Researcher: The target is a putative phage head-tail adaptor: MDTSRAPSFSVMGIIKKDNGIGGHIEKEEELFKIQGYLDLLTGDETNTNNAFIQESSHILISDYREDISNKNWIIDSKNNRYNIVLVDDPVSMHNHLEIYLKFIGEHNV

The starting antibody Fv, with each chain numbered sequentially, is: VH: QVQLQQSGPEDVKPGASVKISCKASGYSYSVLPHTWNWVKQSPGKGLEWLAHILLRHLKEYNPSLKSRATLTVDKSSSTVYLELRSLTSEDSSVYYCARASLFGGKKYEIYWGQGTTVTVSS VL: DIVMTQTPSSLPVSLGDQASISCRSSQSLLYSDGNNYLEWYLQKPGQSPKLLIYKASNRASGVPDRFSGSGSGTDFTLKISRVEAEDLGIYYCFQTLSLPPTFGAGTKLELK

Modeller: All the structures and binding outcomes here are computed predictions, based on how a model scores the interface, and none is measured.

Researcher: The first trial pairs heavy Pro33Ile in CDR-H1 with heavy Leu102Val in CDR-H3. What happens?

Modeller: Pro33 rests against target Ile61 and His96, and Leu102 against target Tyr37. The pair is inferior by the score, so the start remains the reference. No reliable pose emerges. Changed loop shape or shorter reach could be responsible, but the substitutions cannot be separated.

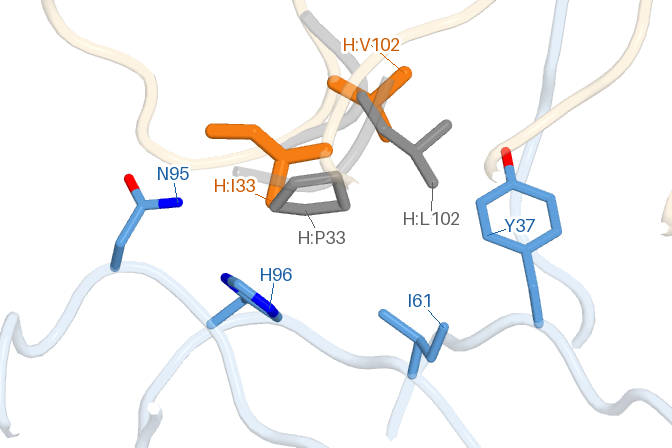
Heavy Pro33Ile and Leu102Val near target Tyr37, Ile61 and His96, with old side chains gray, new ones orange and target residues blue. Each close-up shows one of several predicted models, with close polar atoms joined by dashes; a bond that most other predictions lack is treated as absent in the text.

Researcher: What about light Glu39Arg, in CDR-L1?

Modeller: Glu39 hydrogen-bonds to the backbone of target Met1 and Asp2. Arginine is far inferior by the score and leaves the pose uncertain. A carboxylate can accept bonds from the target's amino terminus, whereas a long, positive side chain probably cannot settle there.

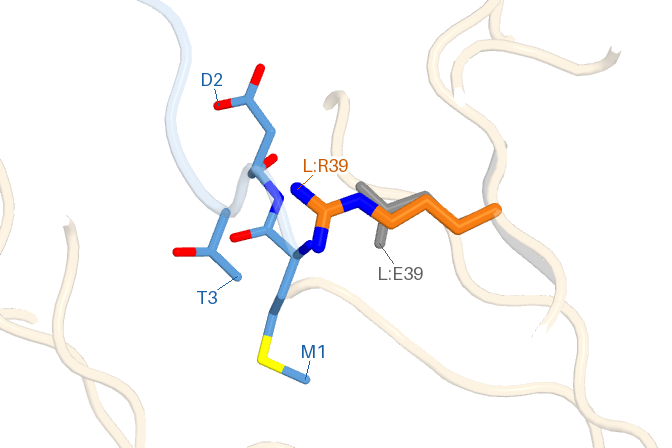
Light Glu39Arg beside target Met1, Asp2 and Thr3.

Researcher: And heavy Tyr108Thr, in CDR-H3?

Modeller: Tyr108 bonds to that same backbone and lies against target Met1. The score is essentially unchanged, and the reference stands. Threonine makes no lasting contact, suggesting that the tyrosine's interactions are dispensable.

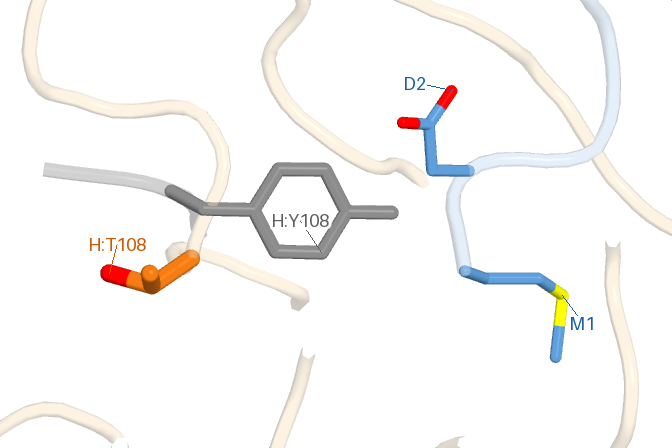
Heavy Tyr108Thr near target Met1 and Asp2.

Researcher: How does heavy Leu54Asp fare in CDR-H2?

Modeller: Leu54 leans on target Tyr37. By the score, aspartate is far inferior, and the binder cannot be placed with confidence. It likely loses nonpolar packing while putting a charge against the aromatic ring.

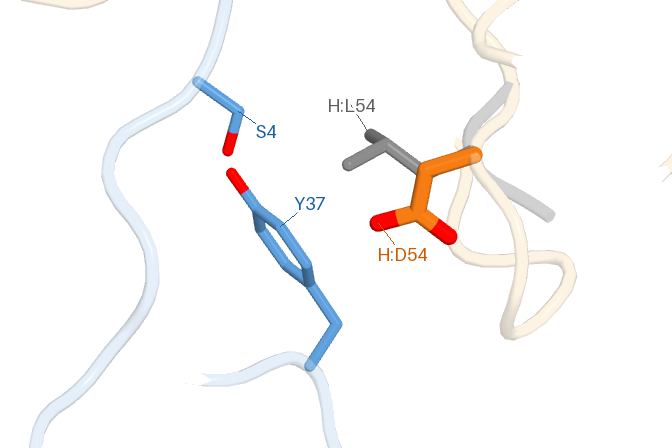
Heavy Leu54Asp with target Ser4 and Tyr37.

Researcher: In the same loop, what of heavy Leu55Asn with His57Lys?

Modeller: Leu55 covers target Tyr37 and Ile61, while His57 hydrogen-bonds to target Asp39. This variant is inferior by the score. Asn55 only grazes target Asp39 and Ile61. Lys57 lies along target Asp39 and Leu40, bonding to the latter's backbone, and heavy Arg56 loses its packing with target Glu45. Reduced hydrophobic cover may matter, though either substitution could be the cause.

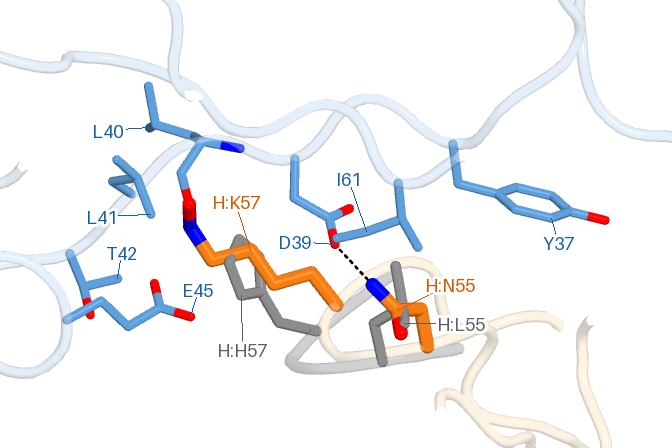
Heavy Leu55Asn and His57Lys among target Tyr37, Asp39, Leu40, Glu45 and Ile61.

Researcher: What does heavy Ala100Phe do in CDR-H3?

Modeller: Ala100 scarcely reaches target Met1. Phenylalanine is superior by the score and gives us a new reference. Its ring meets target Met1 and Asp2, plausibly filling spare room around the methionine. Heavy Tyr108 loses its backbone bonds, while heavy Tyr29 gains contact with target Asn95, and heavy Leu32 with target Ile61 and Glu98.

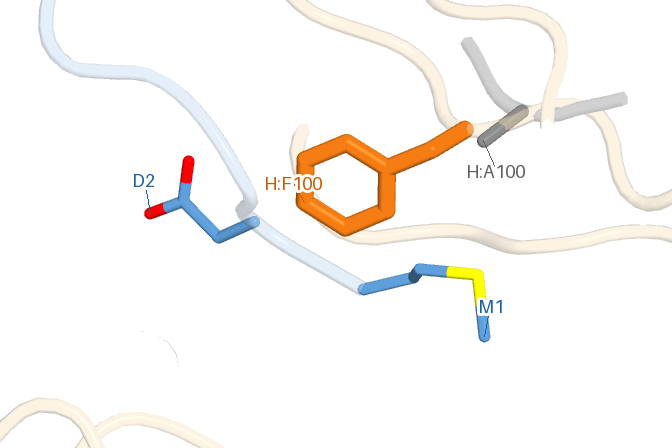
Heavy Ala100Phe beside target Met1 and Asp2.

Researcher: Next is light Thr96Val, in CDR-L3. What follows?

Modeller: Thr96 touches target Met1, Asp2 and Thr3, and hydrogen-bonds to the Asp2 backbone; its own backbone bonds to target Arg5. The score ranks valine far inferior, with no dependable pose. Valine is about the same size but has a methyl for the hydroxyl, so polarity probably matters here.

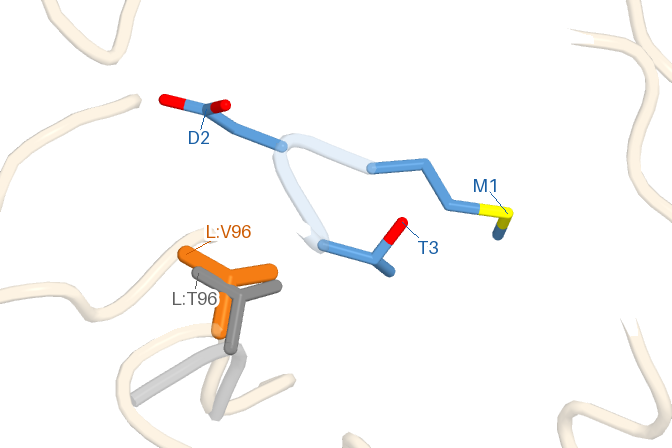
Light Thr96Val with target Met1, Asp2 and Thr3.

Researcher: How about heavy Lys107Arg, in CDR-H3, with light Glu39Phe?

Modeller: Lys107 forms a salt bridge with target Asp63, and Glu39 holds the backbone of target Met1 and Asp2. Together the substitutions are far inferior by the score, and the pose is unresolved. Arg107 keeps the charge, whereas Phe39 removes the carboxylate. Given the earlier Glu39Arg result, I suspect the light chain, without proof.

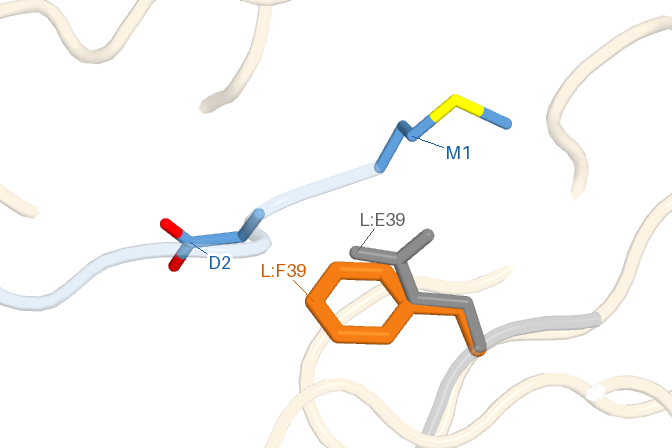
Light Glu39Phe near target Met1 and Asp2.

Researcher: And light Thr96Leu with Pro101Thr, both in CDR-L3?

Modeller: Thr96 lies along the target's first three residues, and Pro101 against target Thr3. Far inferior by the score, this pair yields no trustworthy placement. Leucine, like valine, lacks the hydroxyl, though losing proline's rigidity could also disturb the loop.

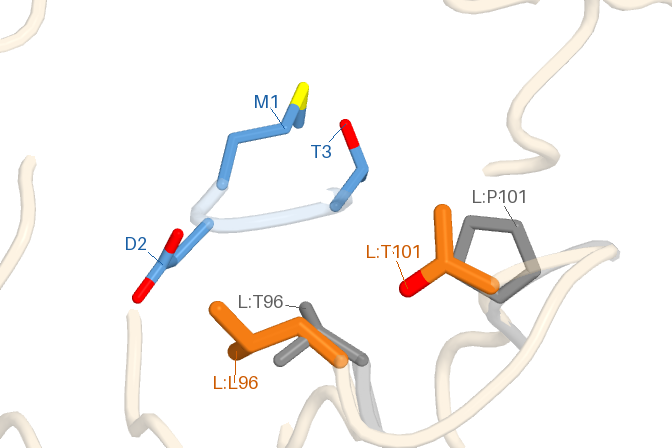
Light Thr96Leu and Pro101Thr beside target Met1, Asp2 and Thr3.

Researcher: What comes of heavy Thr35Leu, in CDR-H1?

Modeller: Thr35 only brushes target Met1 and Ser4. The score finds leucine superior, so it joins Phe100 in the reference. Leu35 nestles against target Met1, probably improving its nonpolar enclosure, and heavy Leu58 picks up target Tyr37. Light Thr96 loses its Met1 contact and its bond to Asp2, so that bond alone seems not to explain the preference for threonine there.

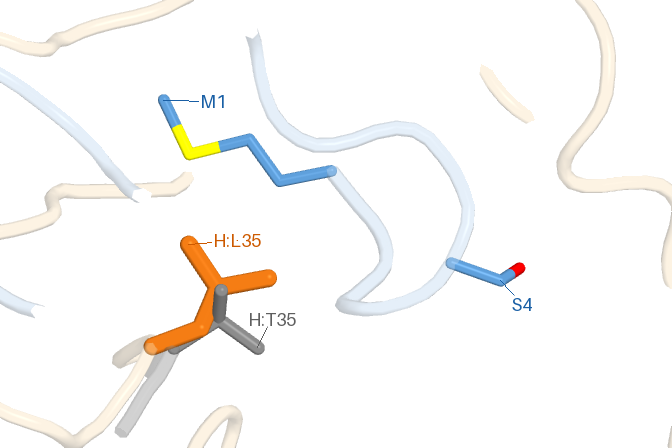
Heavy Thr35Leu with target Met1 and Ser4.

Researcher: And heavy Tyr27Thr, in the same loop?

Modeller: Tyr27 has no persistent contact with the target. The variant is about level by the score, and the reference keeps tyrosine. Threonine also stays clear of the target. Heavy Tyr29 loses target Val91 and Asn95, but gains at heavy Leu32, heavy Pro33 and light Thr96 may compensate.

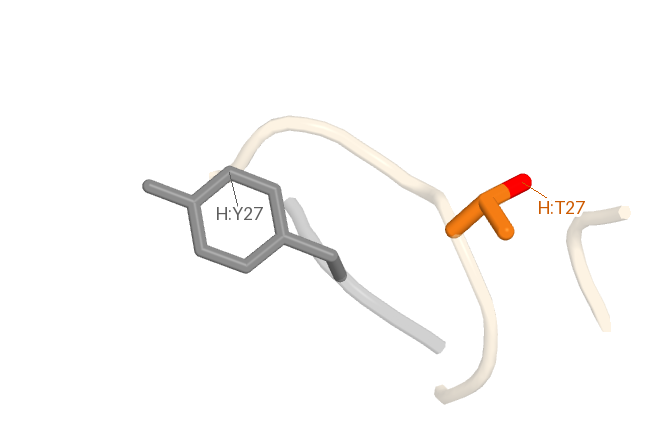
Heavy Tyr27Thr, with no target residue near enough to draw.

Researcher: What about heavy Pro33Val with Tyr108Asn?

Modeller: In this reference, Pro33 contacts target His96, and Tyr108 merely skims target Asp2 and Ser4. The pair comes out superior by the score, and both are carried forward. Val33 spans target Ile61, His96 and Glu98, while Asn108 hardly touches Asp2. Heavy Tyr29 loses a bond to target Asn95, and heavy Ser30 and Leu32 let go of target Glu98. Valine's broader packing is a plausible benefit, but it is not isolated. The earlier isoleucine came with a different partner and background, so it settles little.

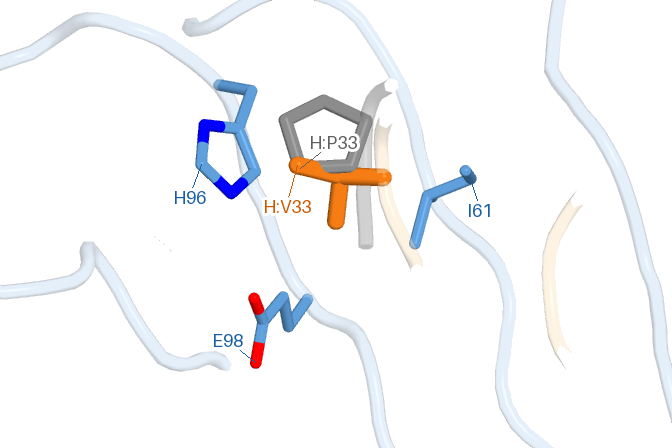
Heavy Pro33Val against target Ile61, His96 and Glu98.

Researcher: How does heavy Leu54Ser compare?

Modeller: Leu54 now contacts both target Tyr37 and Ile61. Serine is far inferior by the score, without a credible pose. Since a neutral polar residue fares poorly as well as aspartate, lost hydrophobic bulk is the likelier common cause.

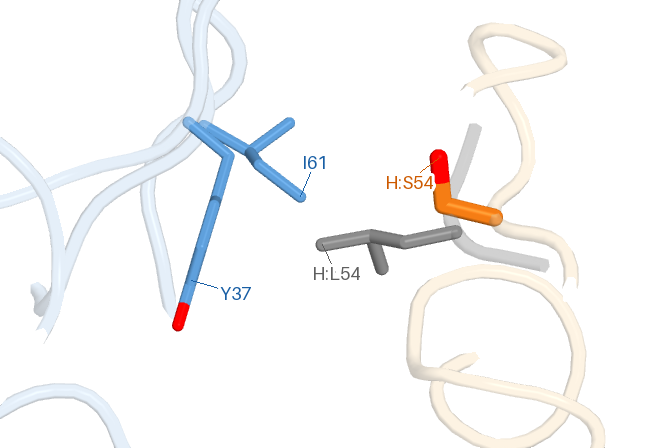
Heavy Leu54Ser near target Tyr37 and Ile61.

Researcher: And heavy Val33Gln with light Leu99Tyr, in CDR-L3?

Modeller: Val33 sits on target Ile61, His96 and Glu98; Leu99 has no stable contact. By the score, the combination is far inferior. Gln33 hydrogen-bonds to target Asn95 and His96 but leaves Ile61 and Glu98, and Tyr99 just grazes target Met1. Heavy Tyr29 also loses target His96. The new bonds may not repay the lost packing, although the tyrosine could contribute.

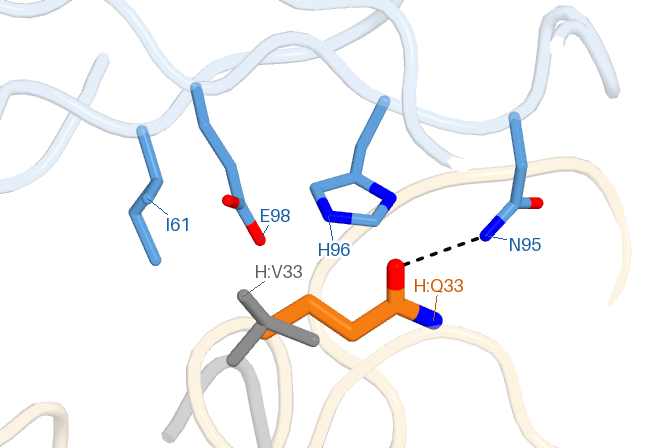
Heavy Val33Gln with target Ile61, Asn95, His96 and Glu98.

Researcher: What happens with heavy Leu55Tyr and Phe103Leu?

Modeller: Leu55 covers target Tyr37, Asp39 and Ile61. Phe103, in CDR-H3, spans target Thr3, Ile61, Ser62, Asp63 and His96. The result is far inferior by the score. Tyr55 leaves its patch to bond with target Glu45. Leu103 gains target Tyr37 but loses Thr3 and His96, and heavy Val33 slips off Ile61. Disrupted packing around Ile61 is a possible reason, with neither substitution singled out.

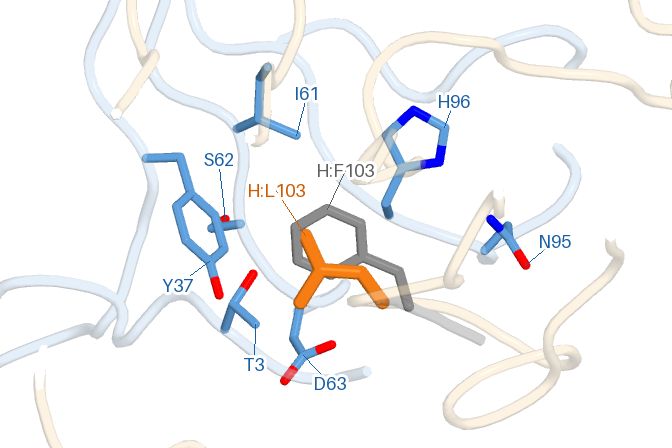
Heavy Phe103Leu among target Thr3, Tyr37, Ile61, Asp63 and His96.

Researcher: Which design is best overall?

Modeller: The one with heavy Pro33Val, Thr35Leu, Ala100Phe and Tyr108Asn. It is far superior to the start by the score, with a confidently predicted interface: VH: QVQLQQSGPEDVKPGASVKISCKASGYSYSVLVHLWNWVKQSPGKGLEWLAHILLRHLKEYNPSLKSRATLTVDKSSSTVYLELRSLTSEDSSVYYCARFSLFGGKKNEIYWGQGTTVTVSS VL: DIVMTQTPSSLPVSLGDQASISCRSSQSLLYSDGNNYLEWYLQKPGQSPKLLIYKASNRASGVPDRFSGSGSGTDFTLKISRVEAEDLGIYYCFQTLSLPPTFGAGTKLELK

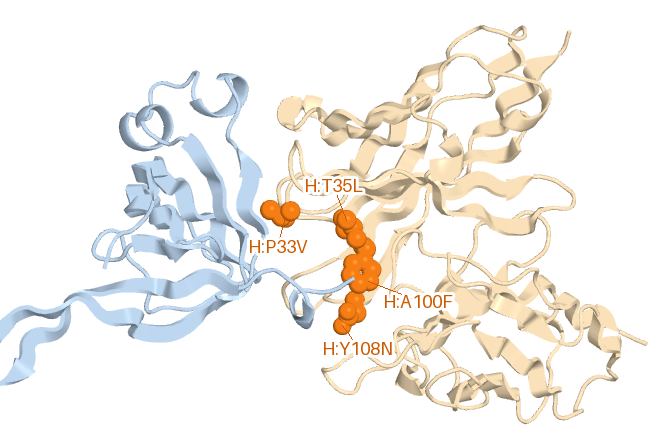
The final complex, with the target pale blue, the binder pale orange and side chains differing from the start as orange spheres.

Researcher: What does this target want from a binder?

Modeller: The predictions favor large nonpolar side chains around target Met1, supplied by heavy Leu35 and Phe100. They also favor hydrophobic cover over target Tyr37, Ile61 and His96, most clearly from heavy Leu54, with Val33, Leu55, Leu102 and Phe103 supported only by paired substitutions and contacts.

The target's acidic residues have polar partners in the final model: heavy His57 for Asp39, heavy Arg56 for Asp44 and Glu45, heavy Lys107 for Asp63, and light Lys55 for Asp2. Light Thr96 and Glu39 are best kept, even though the final model shows only a backbone bond for the first and no steady contact for the second. Heavy positions 27 and 108 appear tolerant.

The predictions argue against small polar residues at heavy 54, nonpolar ones at light 96, and bulky replacements for the carboxylate at light 39. More tentatively, they discourage trading hydrophobic packing for extra hydrogen bonds.